A minibinder against an anti-sigma factor antagonist

A serine at the start of a helix, flanked by a glycine and an isoleucine, marks this site on the anti-sigma factor antagonist of Actinocrispum wychmicini. All structures and changes in binding described here were computed, and none was measured.

Target sequence: MVSDGEALLLRYRVAPDVDATIVHVTGEIDLSTSTTFADAMTHALAGRTSVVVVDLEDVTFMGSIGLGQLVKAHDRAARSQRFLRIADGTAAAHRAIEVSGLDQVLSVFATVDDAIAG

Starting binder, 68 residues: MEEEEEEEEEEELRLLARAVGLDDEYFEELFEIFEAAWDAIASINPERARIFRRLFREDLERAAERRR

Computed backbone of the complex, before any changes:
């Protein structure tokens, strides 16, 4: 059974790497897709890797709730002695993180490869 | 006095959230997420915290526009 509309605005895929878990997110992160993004964060953090990379390179819009969800995911990772790293692609997510000042809170990189390297 | 102003602002945002179709439990969850980020930003850069609060209100208003 296919859900109307909401899944088309935001999708995600969790992929393993050697010592990292990568969640690739595509689309718009806003109030209407916030449940999907929360689910993405839950799945990204479900594993046990020391590094979790949130790949936002293909995100076309990022609202304040998405930014808040990143902060909560960052805090959850830190409580488990893990590193949450963001690949913002120097695109929409980068602008949102910079405008909000969260670049001083979150660990942000331009690409997934850079975020994995740390 | 500060508590009173915070309660008034939260209530204004809750009323806006109801206008876009969010139930009270969902709003409380979203507001908790907002506060966590706001607190983190405010500890470093209070001017950016005010911007972040404005963005949250705009996001609620944008959601209302999409539902029309």
């Amino acid at each position: 059974m296919v859900s109307d509309g909401e899944a088309l605005l935001l999708r995600y895929r969790v992929a393993p790497d050697v010592d990292a878990t990568i969640v690739h997110v595509t689309g718009e992160i806003d109030l209407s897709t916030s449940t999907t993004f929360a689910d993405a964060m839950t799945h990204a953090l479900a594993g046990r890797t020391s590094v979790v990379v949130v790949d936002l390179e293909d995100v076309t819009f990022m609202g304040s709730i998405g930014l808040g969800q990143l902060v909560k995911a960052h805090d959850r990772a830190a409580r488990s002695q893990r590193f949450l790293r963001i690949a913002d692609g120097t695109a929409a997510a980068h602008r949102a993180i910079e405008v909000s000042g969260l670049d001083q809170v979150l660990s942000v990189f331009a690409t997934v490869d850079d975020a994995i390297a740390g | 006095m500060e508590e009173e102003e915070e309660e008034e602002e939260e209530e204004e945002l809750r009323l806006l959230a109801r206008a876009v179709g969010l139930d009270d439990e969902y709003f409380e969850e979203l507001f908790e997420i907002f506060e966590a980020a706001w607190d983190a930003i405010a500890s470093i850069n209070p001017e950016r915290a005010r911007i972040f609060r404005r963005l949250f209100r705009e996001d609620l208003e944008r959601a209302a526009e999409r539902r029309r």

That serine, target S64, faced the binder's third helix, while the second helix lay across target G68, V71 and V105. Each variant was made from the best design so far and compared with it, and its edits were discarded unless described as kept.

The first variant was I44Y+A63E. I44 had rested on target Q104, and A63 on target L31. Predicted binding remained comparable. Both contacts survived, and the tyrosine added a hydrogen bond to the backbone of target G101, with no evident net benefit.

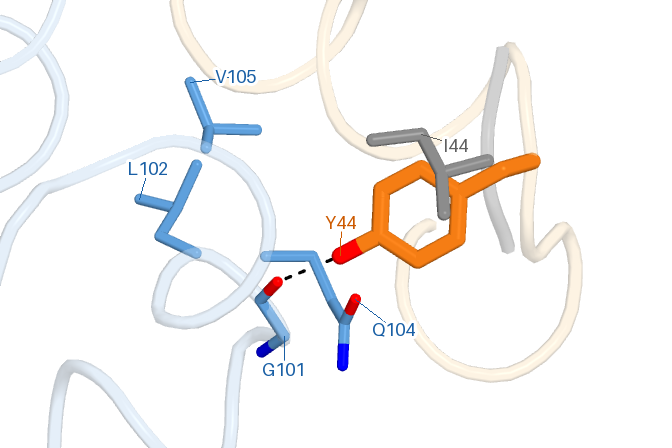
I44Y near target G101, L102, Q104 and V105, with the old side chain gray, the new one orange and target residues blue. In every panel, a dashed line is a polar contact in that particular model; some don't hold up in repeat predictions, and the text doesn't count them.

F56L+A63E changed the phenylalanine lying against target I65 and the alanine beside target L31. The modelled complex was less stable. E63 still met target L31, but L56 only grazed target S64, suggesting a loss of hydrophobic cover.

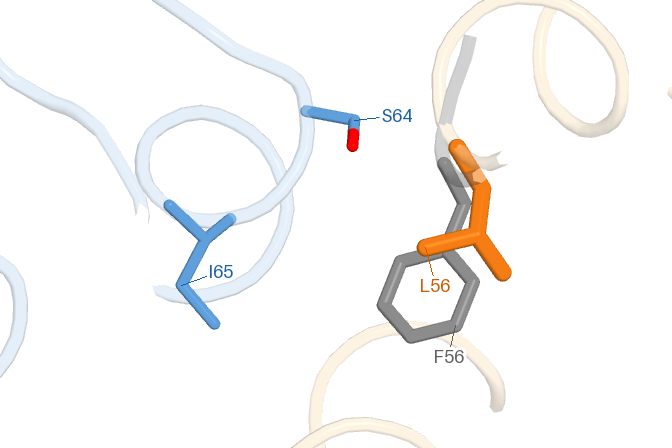
F56L beside target S64 and I65.

A37Y+L55F enlarged A37, which sat against target V71, and L55, which brushed target S64 and V99. The pair appeared to compromise computed binding severely. No reliable binding arrangement emerged. Crowding by a new ring was plausible, but neither edit could be singled out.

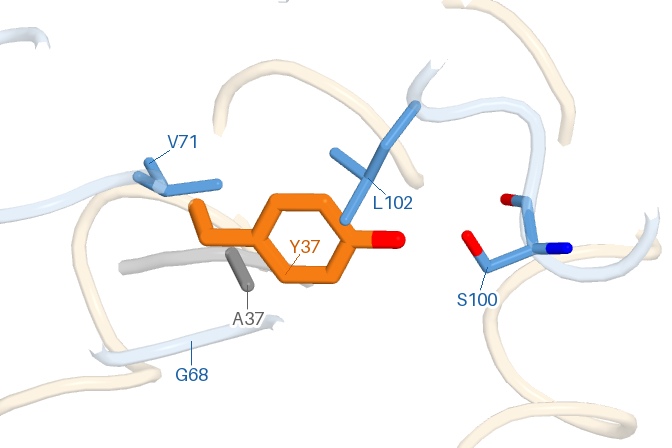
A37Y, laid onto the earlier design's pose, with target G68, V71, S100 and L102.

F56L was then tested alone at the contact with target I65. This variant was predicted to bind less favorably than the best design so far. L56 made a backbone hydrogen bond to target S64 but lost target I65, so the smaller side chain probably filled this space less well.

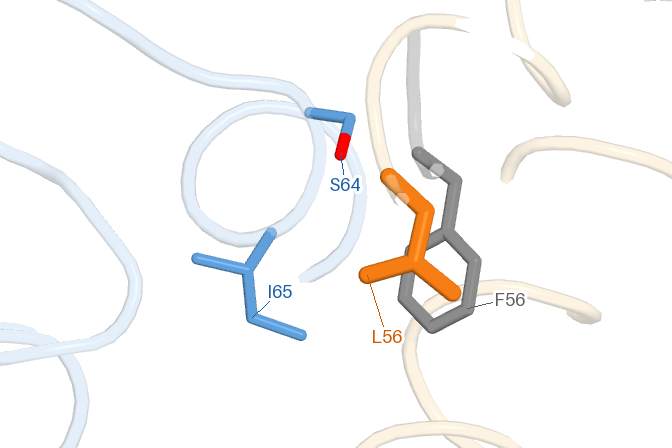
F56L with target S64 and I65.

E3P altered a first-helix residue with no lasting target contact. Predicted affinity matched that of the best design so far. The proline also stayed clear of the target, and its rigid ring was presumably tolerated so near the chain's end.

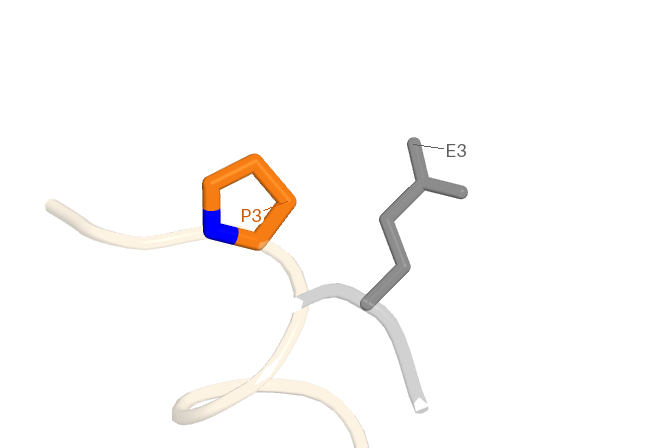
E3P, with no target residue close enough to be drawn.

D39N removed a charge from a second-helix position without a stable target partner. Computed binding stayed about the same. The asparagine found no partner either, and this charge seemed to matter little.

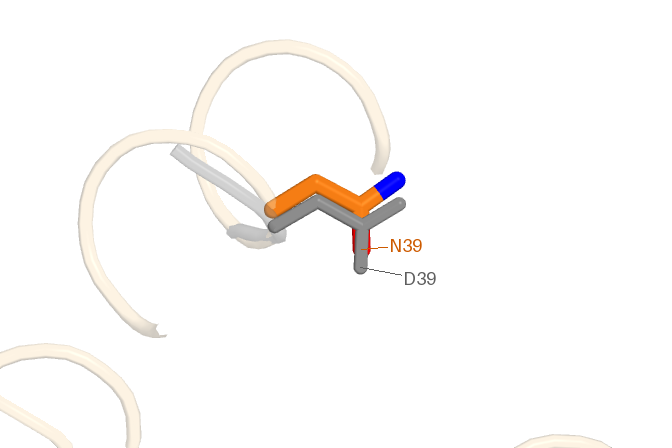
D39N, too far from the target for any of its residues to be drawn.

In R48Y+L60K, the arginine had hydrogen-bonded to the backbone of target V99 and lain against target S100 and G101, while L60 had skimmed target L31. The complex was predicted to be less stable. Y48 retained the packing without the hydrogen bond, and K60 made no steady contact. Either loss could have contributed.

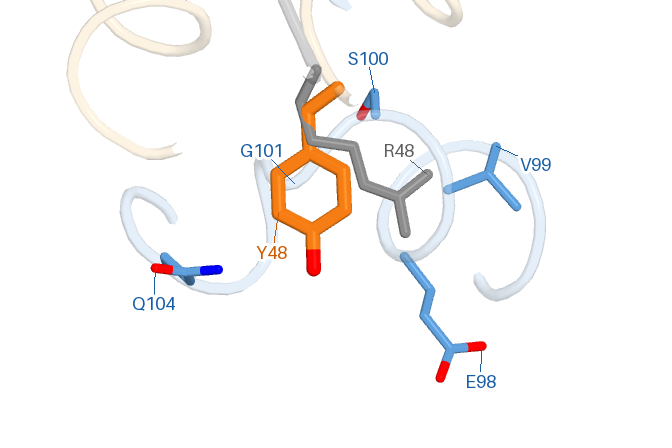
R48Y among target E98, V99, S100, G101 and Q104.

L60I reshaped the leucine at the edge of target L31. It appeared to weaken modelled binding. The isoleucine made equally slight contact, while binder L22 lost its hold on target L31. Branching near the backbone may have suited the helix less well.

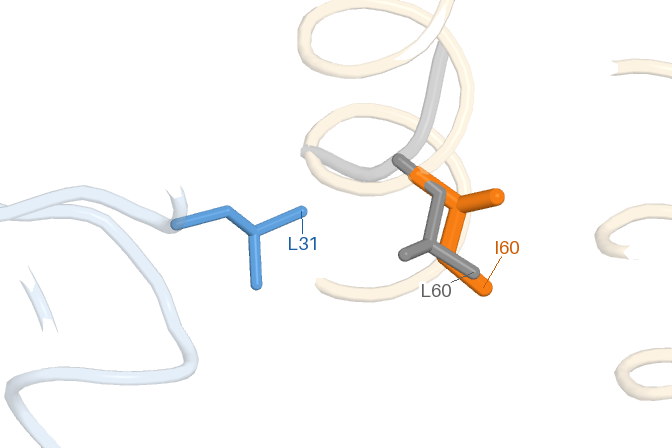
L60I next to target L31.

I41M replaced an isoleucine seated on target S100 and L102. The variant was computed to bind less favorably. Methionine retained only target L102, and binder F56 left target I65. A compact, branched side chain perhaps fitted better than a flexible one.

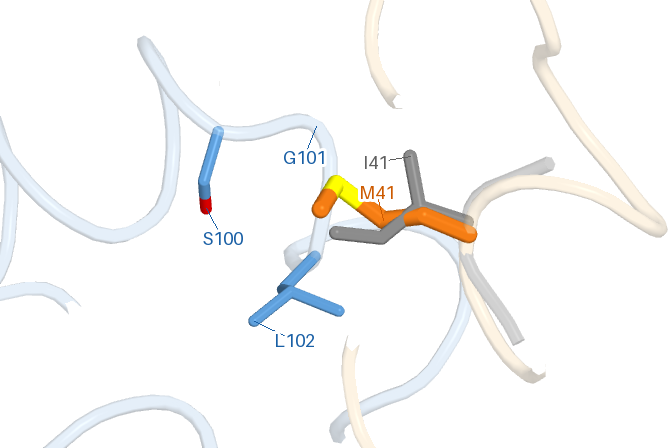
I41M facing target S100, G101 and L102.

L22I+F52L changed a loop leucine touching target L31 and a phenylalanine resting on target S64 and L67. Predicted affinity increased, and both edits were kept. I22 now only brushed target L31, and L52 lay against target S100. The second helix's contacts shifted too, with binder A40 reaching target V71 and binder I41 moving from target L102 to G101. Removing the ring may have let the helices settle differently, although neither edit was tested alone.

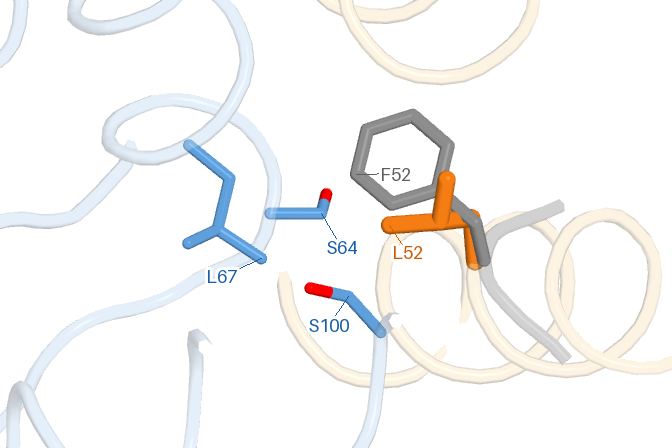
F52L with target S64, L67 and S100.

I33E+R48H changed two well-connected residues. I33 had spanned target I65, G68, Q69 and K72, and R48 had lain along target V99 to G101. Predicted binding deteriorated sharply. E33 retained only target I65 and Q69, while H48 traded the backbone hydrogen bond to target V99 for one to G101. A charge on a partly hydrophobic surface and the shorter reach of histidine were both possible causes.

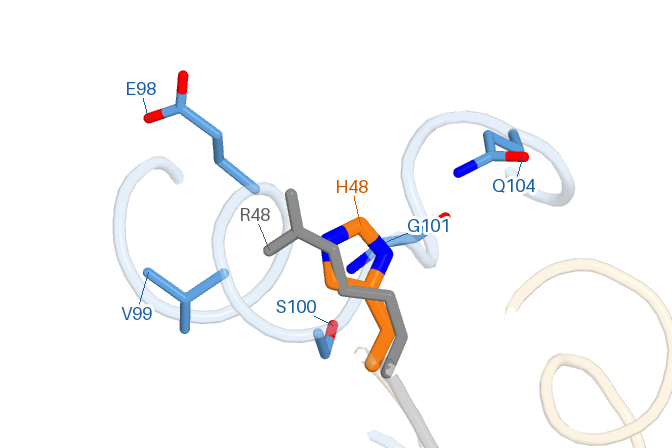
R48H among target E98, V99, S100, G101 and Q104.

L55Y put a ring where leucine had lightly touched target S64 and L67. The computed complex was less stable. Tyrosine hydrogen-bonded to the backbone of target M62 and contacted target G63, S64 and L67, while binder R62 lost target D30. The added contacts may not have repaid the cost of accommodating a rigid ring.

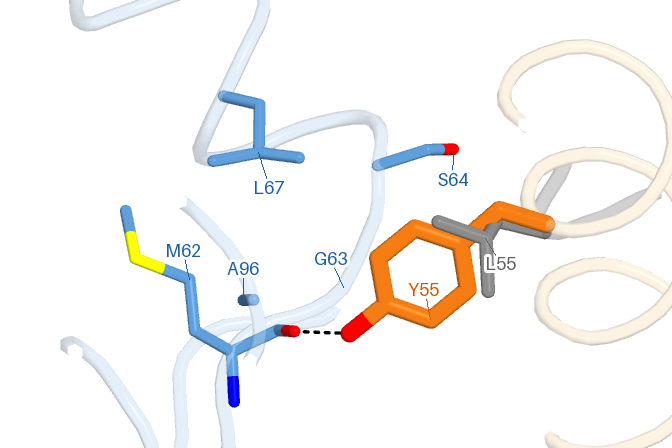
L55Y with target M62, G63, S64, L67 and A96.

Y26V+L55V shortened both that leucine and a tyrosine hydrogen-bonded to the backbone of target L31. The pair appeared highly damaging to predicted binding. V55 met target S64 alone, and V26 had no lasting contact. Valine cannot supply the tyrosine's hydroxyl, a likely cost, though the edits were not separated.

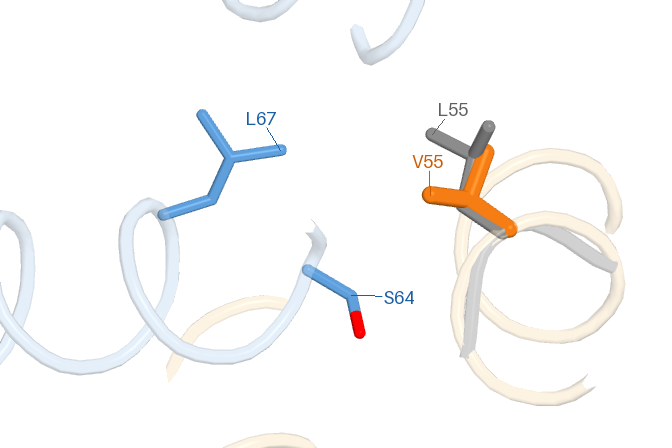
L55V beside target S64 and L67.

F56L was tried on the design carrying L22I+F52L, where F56 made a backbone hydrogen bond to target S64. This variant was predicted to bind far less favorably. L56 lost that bond but touched target I65. The contacts did not explain so large a drop, though leucine had now fared poorly here in both backgrounds.

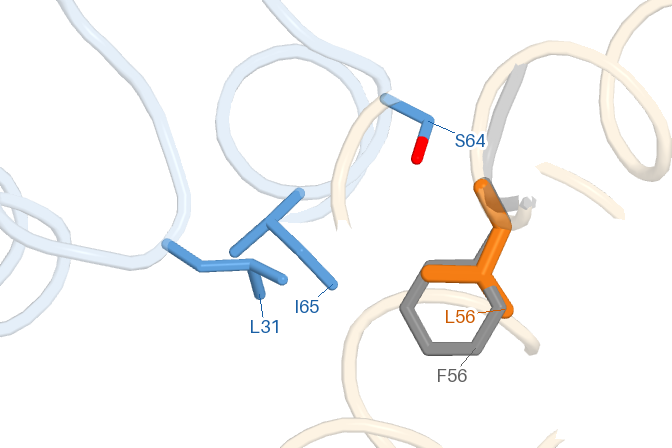
F56L near target L31, S64 and I65.

A63E was tested by itself on the alanine adjoining target L31. Predicted affinity rose, and the edit was kept. Glutamate retained that contact, while binder R66 lost its salt bridge to target E28. The contacts offered no clear reason for the gain.

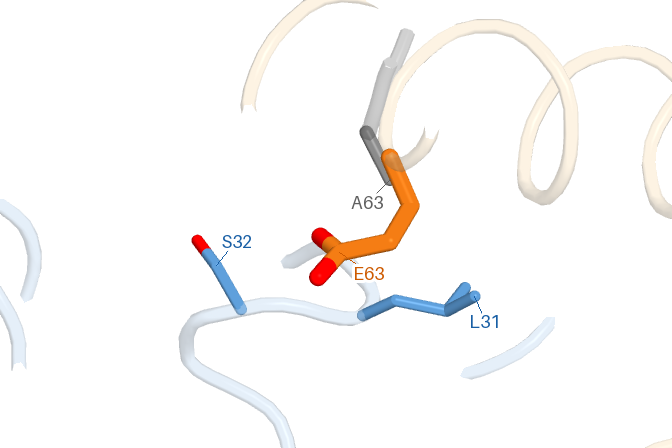
A63E beside target L31 and S32.

I44Y, also alone, replaced an isoleucine that now only skirted target Q104 and V105. Modelled binding deteriorated. The tyrosine made no steady contact, although binder I41 regained target L102. Even the ring's earlier hydrogen bond had brought no net gain alongside A63E, so this position seemed to offer it little.

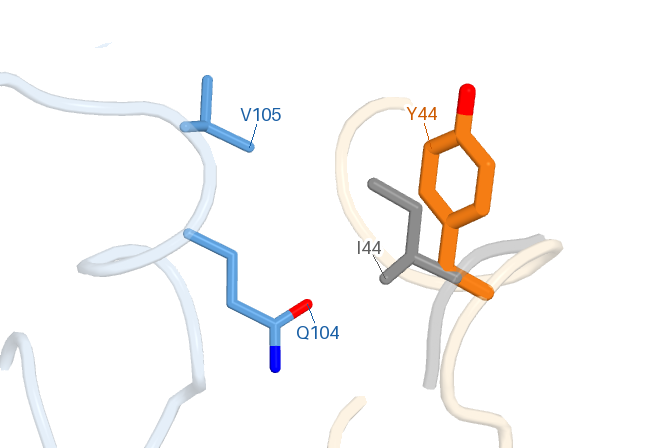
I44Y near target Q104 and V105.

N45S+L55M changed a loop asparagine grazing target Q104 and the leucine loosely touching target S64, L67 and V99. The predicted complex was more stable, and both edits were kept. S45 had no lasting contact, whereas M55 settled against target S64 and L67. An unbranched, flexible chain may have fitted where rings and valine had not, but a contribution from N45S could not be excluded.

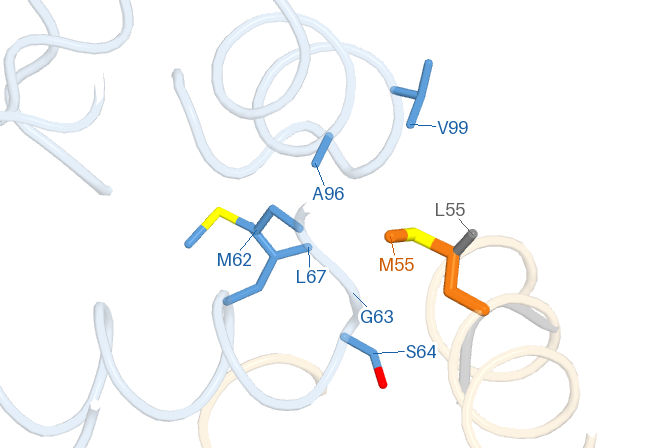
L55M with target M62, G63, S64, L67, A96 and V99.

The best design overall carried L22I+N45S+F52L+L55M+A63E. It was predicted to bind far better than the starting binder, with a confidently modelled interface.

Final sequence: MEEEEEEEEEEELRLLARAVGIDDEYFEELFEIFEAAWDAIASISPERARILRRMFREDLEREAERRR

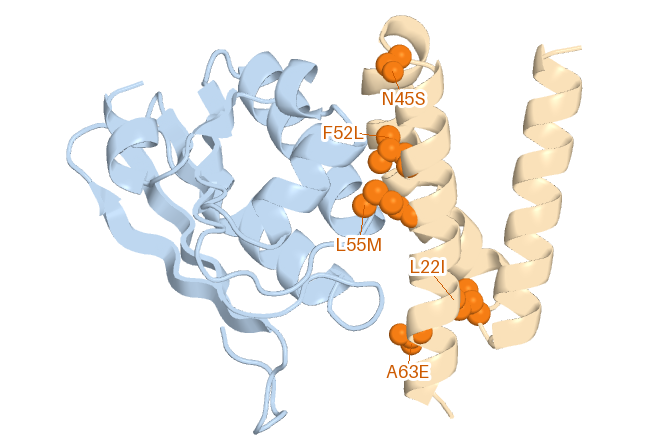
The final complex, with the target pale blue, the binder pale orange and side chains differing from the start as orange spheres.

The predictions favored hydrophobic cover around target L31, I65 and L67, supplied by binder L30, I33, F56 and M55. Phenylalanine was preferred to leucine at 56, and isoleucine to methionine at 41. Small alanines at 36, 37 and 40 lay against the target's L67, V71 and V105. L52, M55 and the peripheral S45 and I22 were favored only as parts of pairs, whereas E63 helped on its own.

Polar binder residues secured the edges. Y26 and R48 reached the backbone of target L31 and V99, D59 hydrogen-bonded to target S64 and the backbone of target I65, and R62 paired with target E28 and D30, although these last two binder positions were never varied. The predictions argued against tyrosine at 44 or 55 and isoleucine at 60. Less certainly, because the edits came in pairs, they also disfavored a ring at 37, a charge at 33 and replacement of Y26 or R48.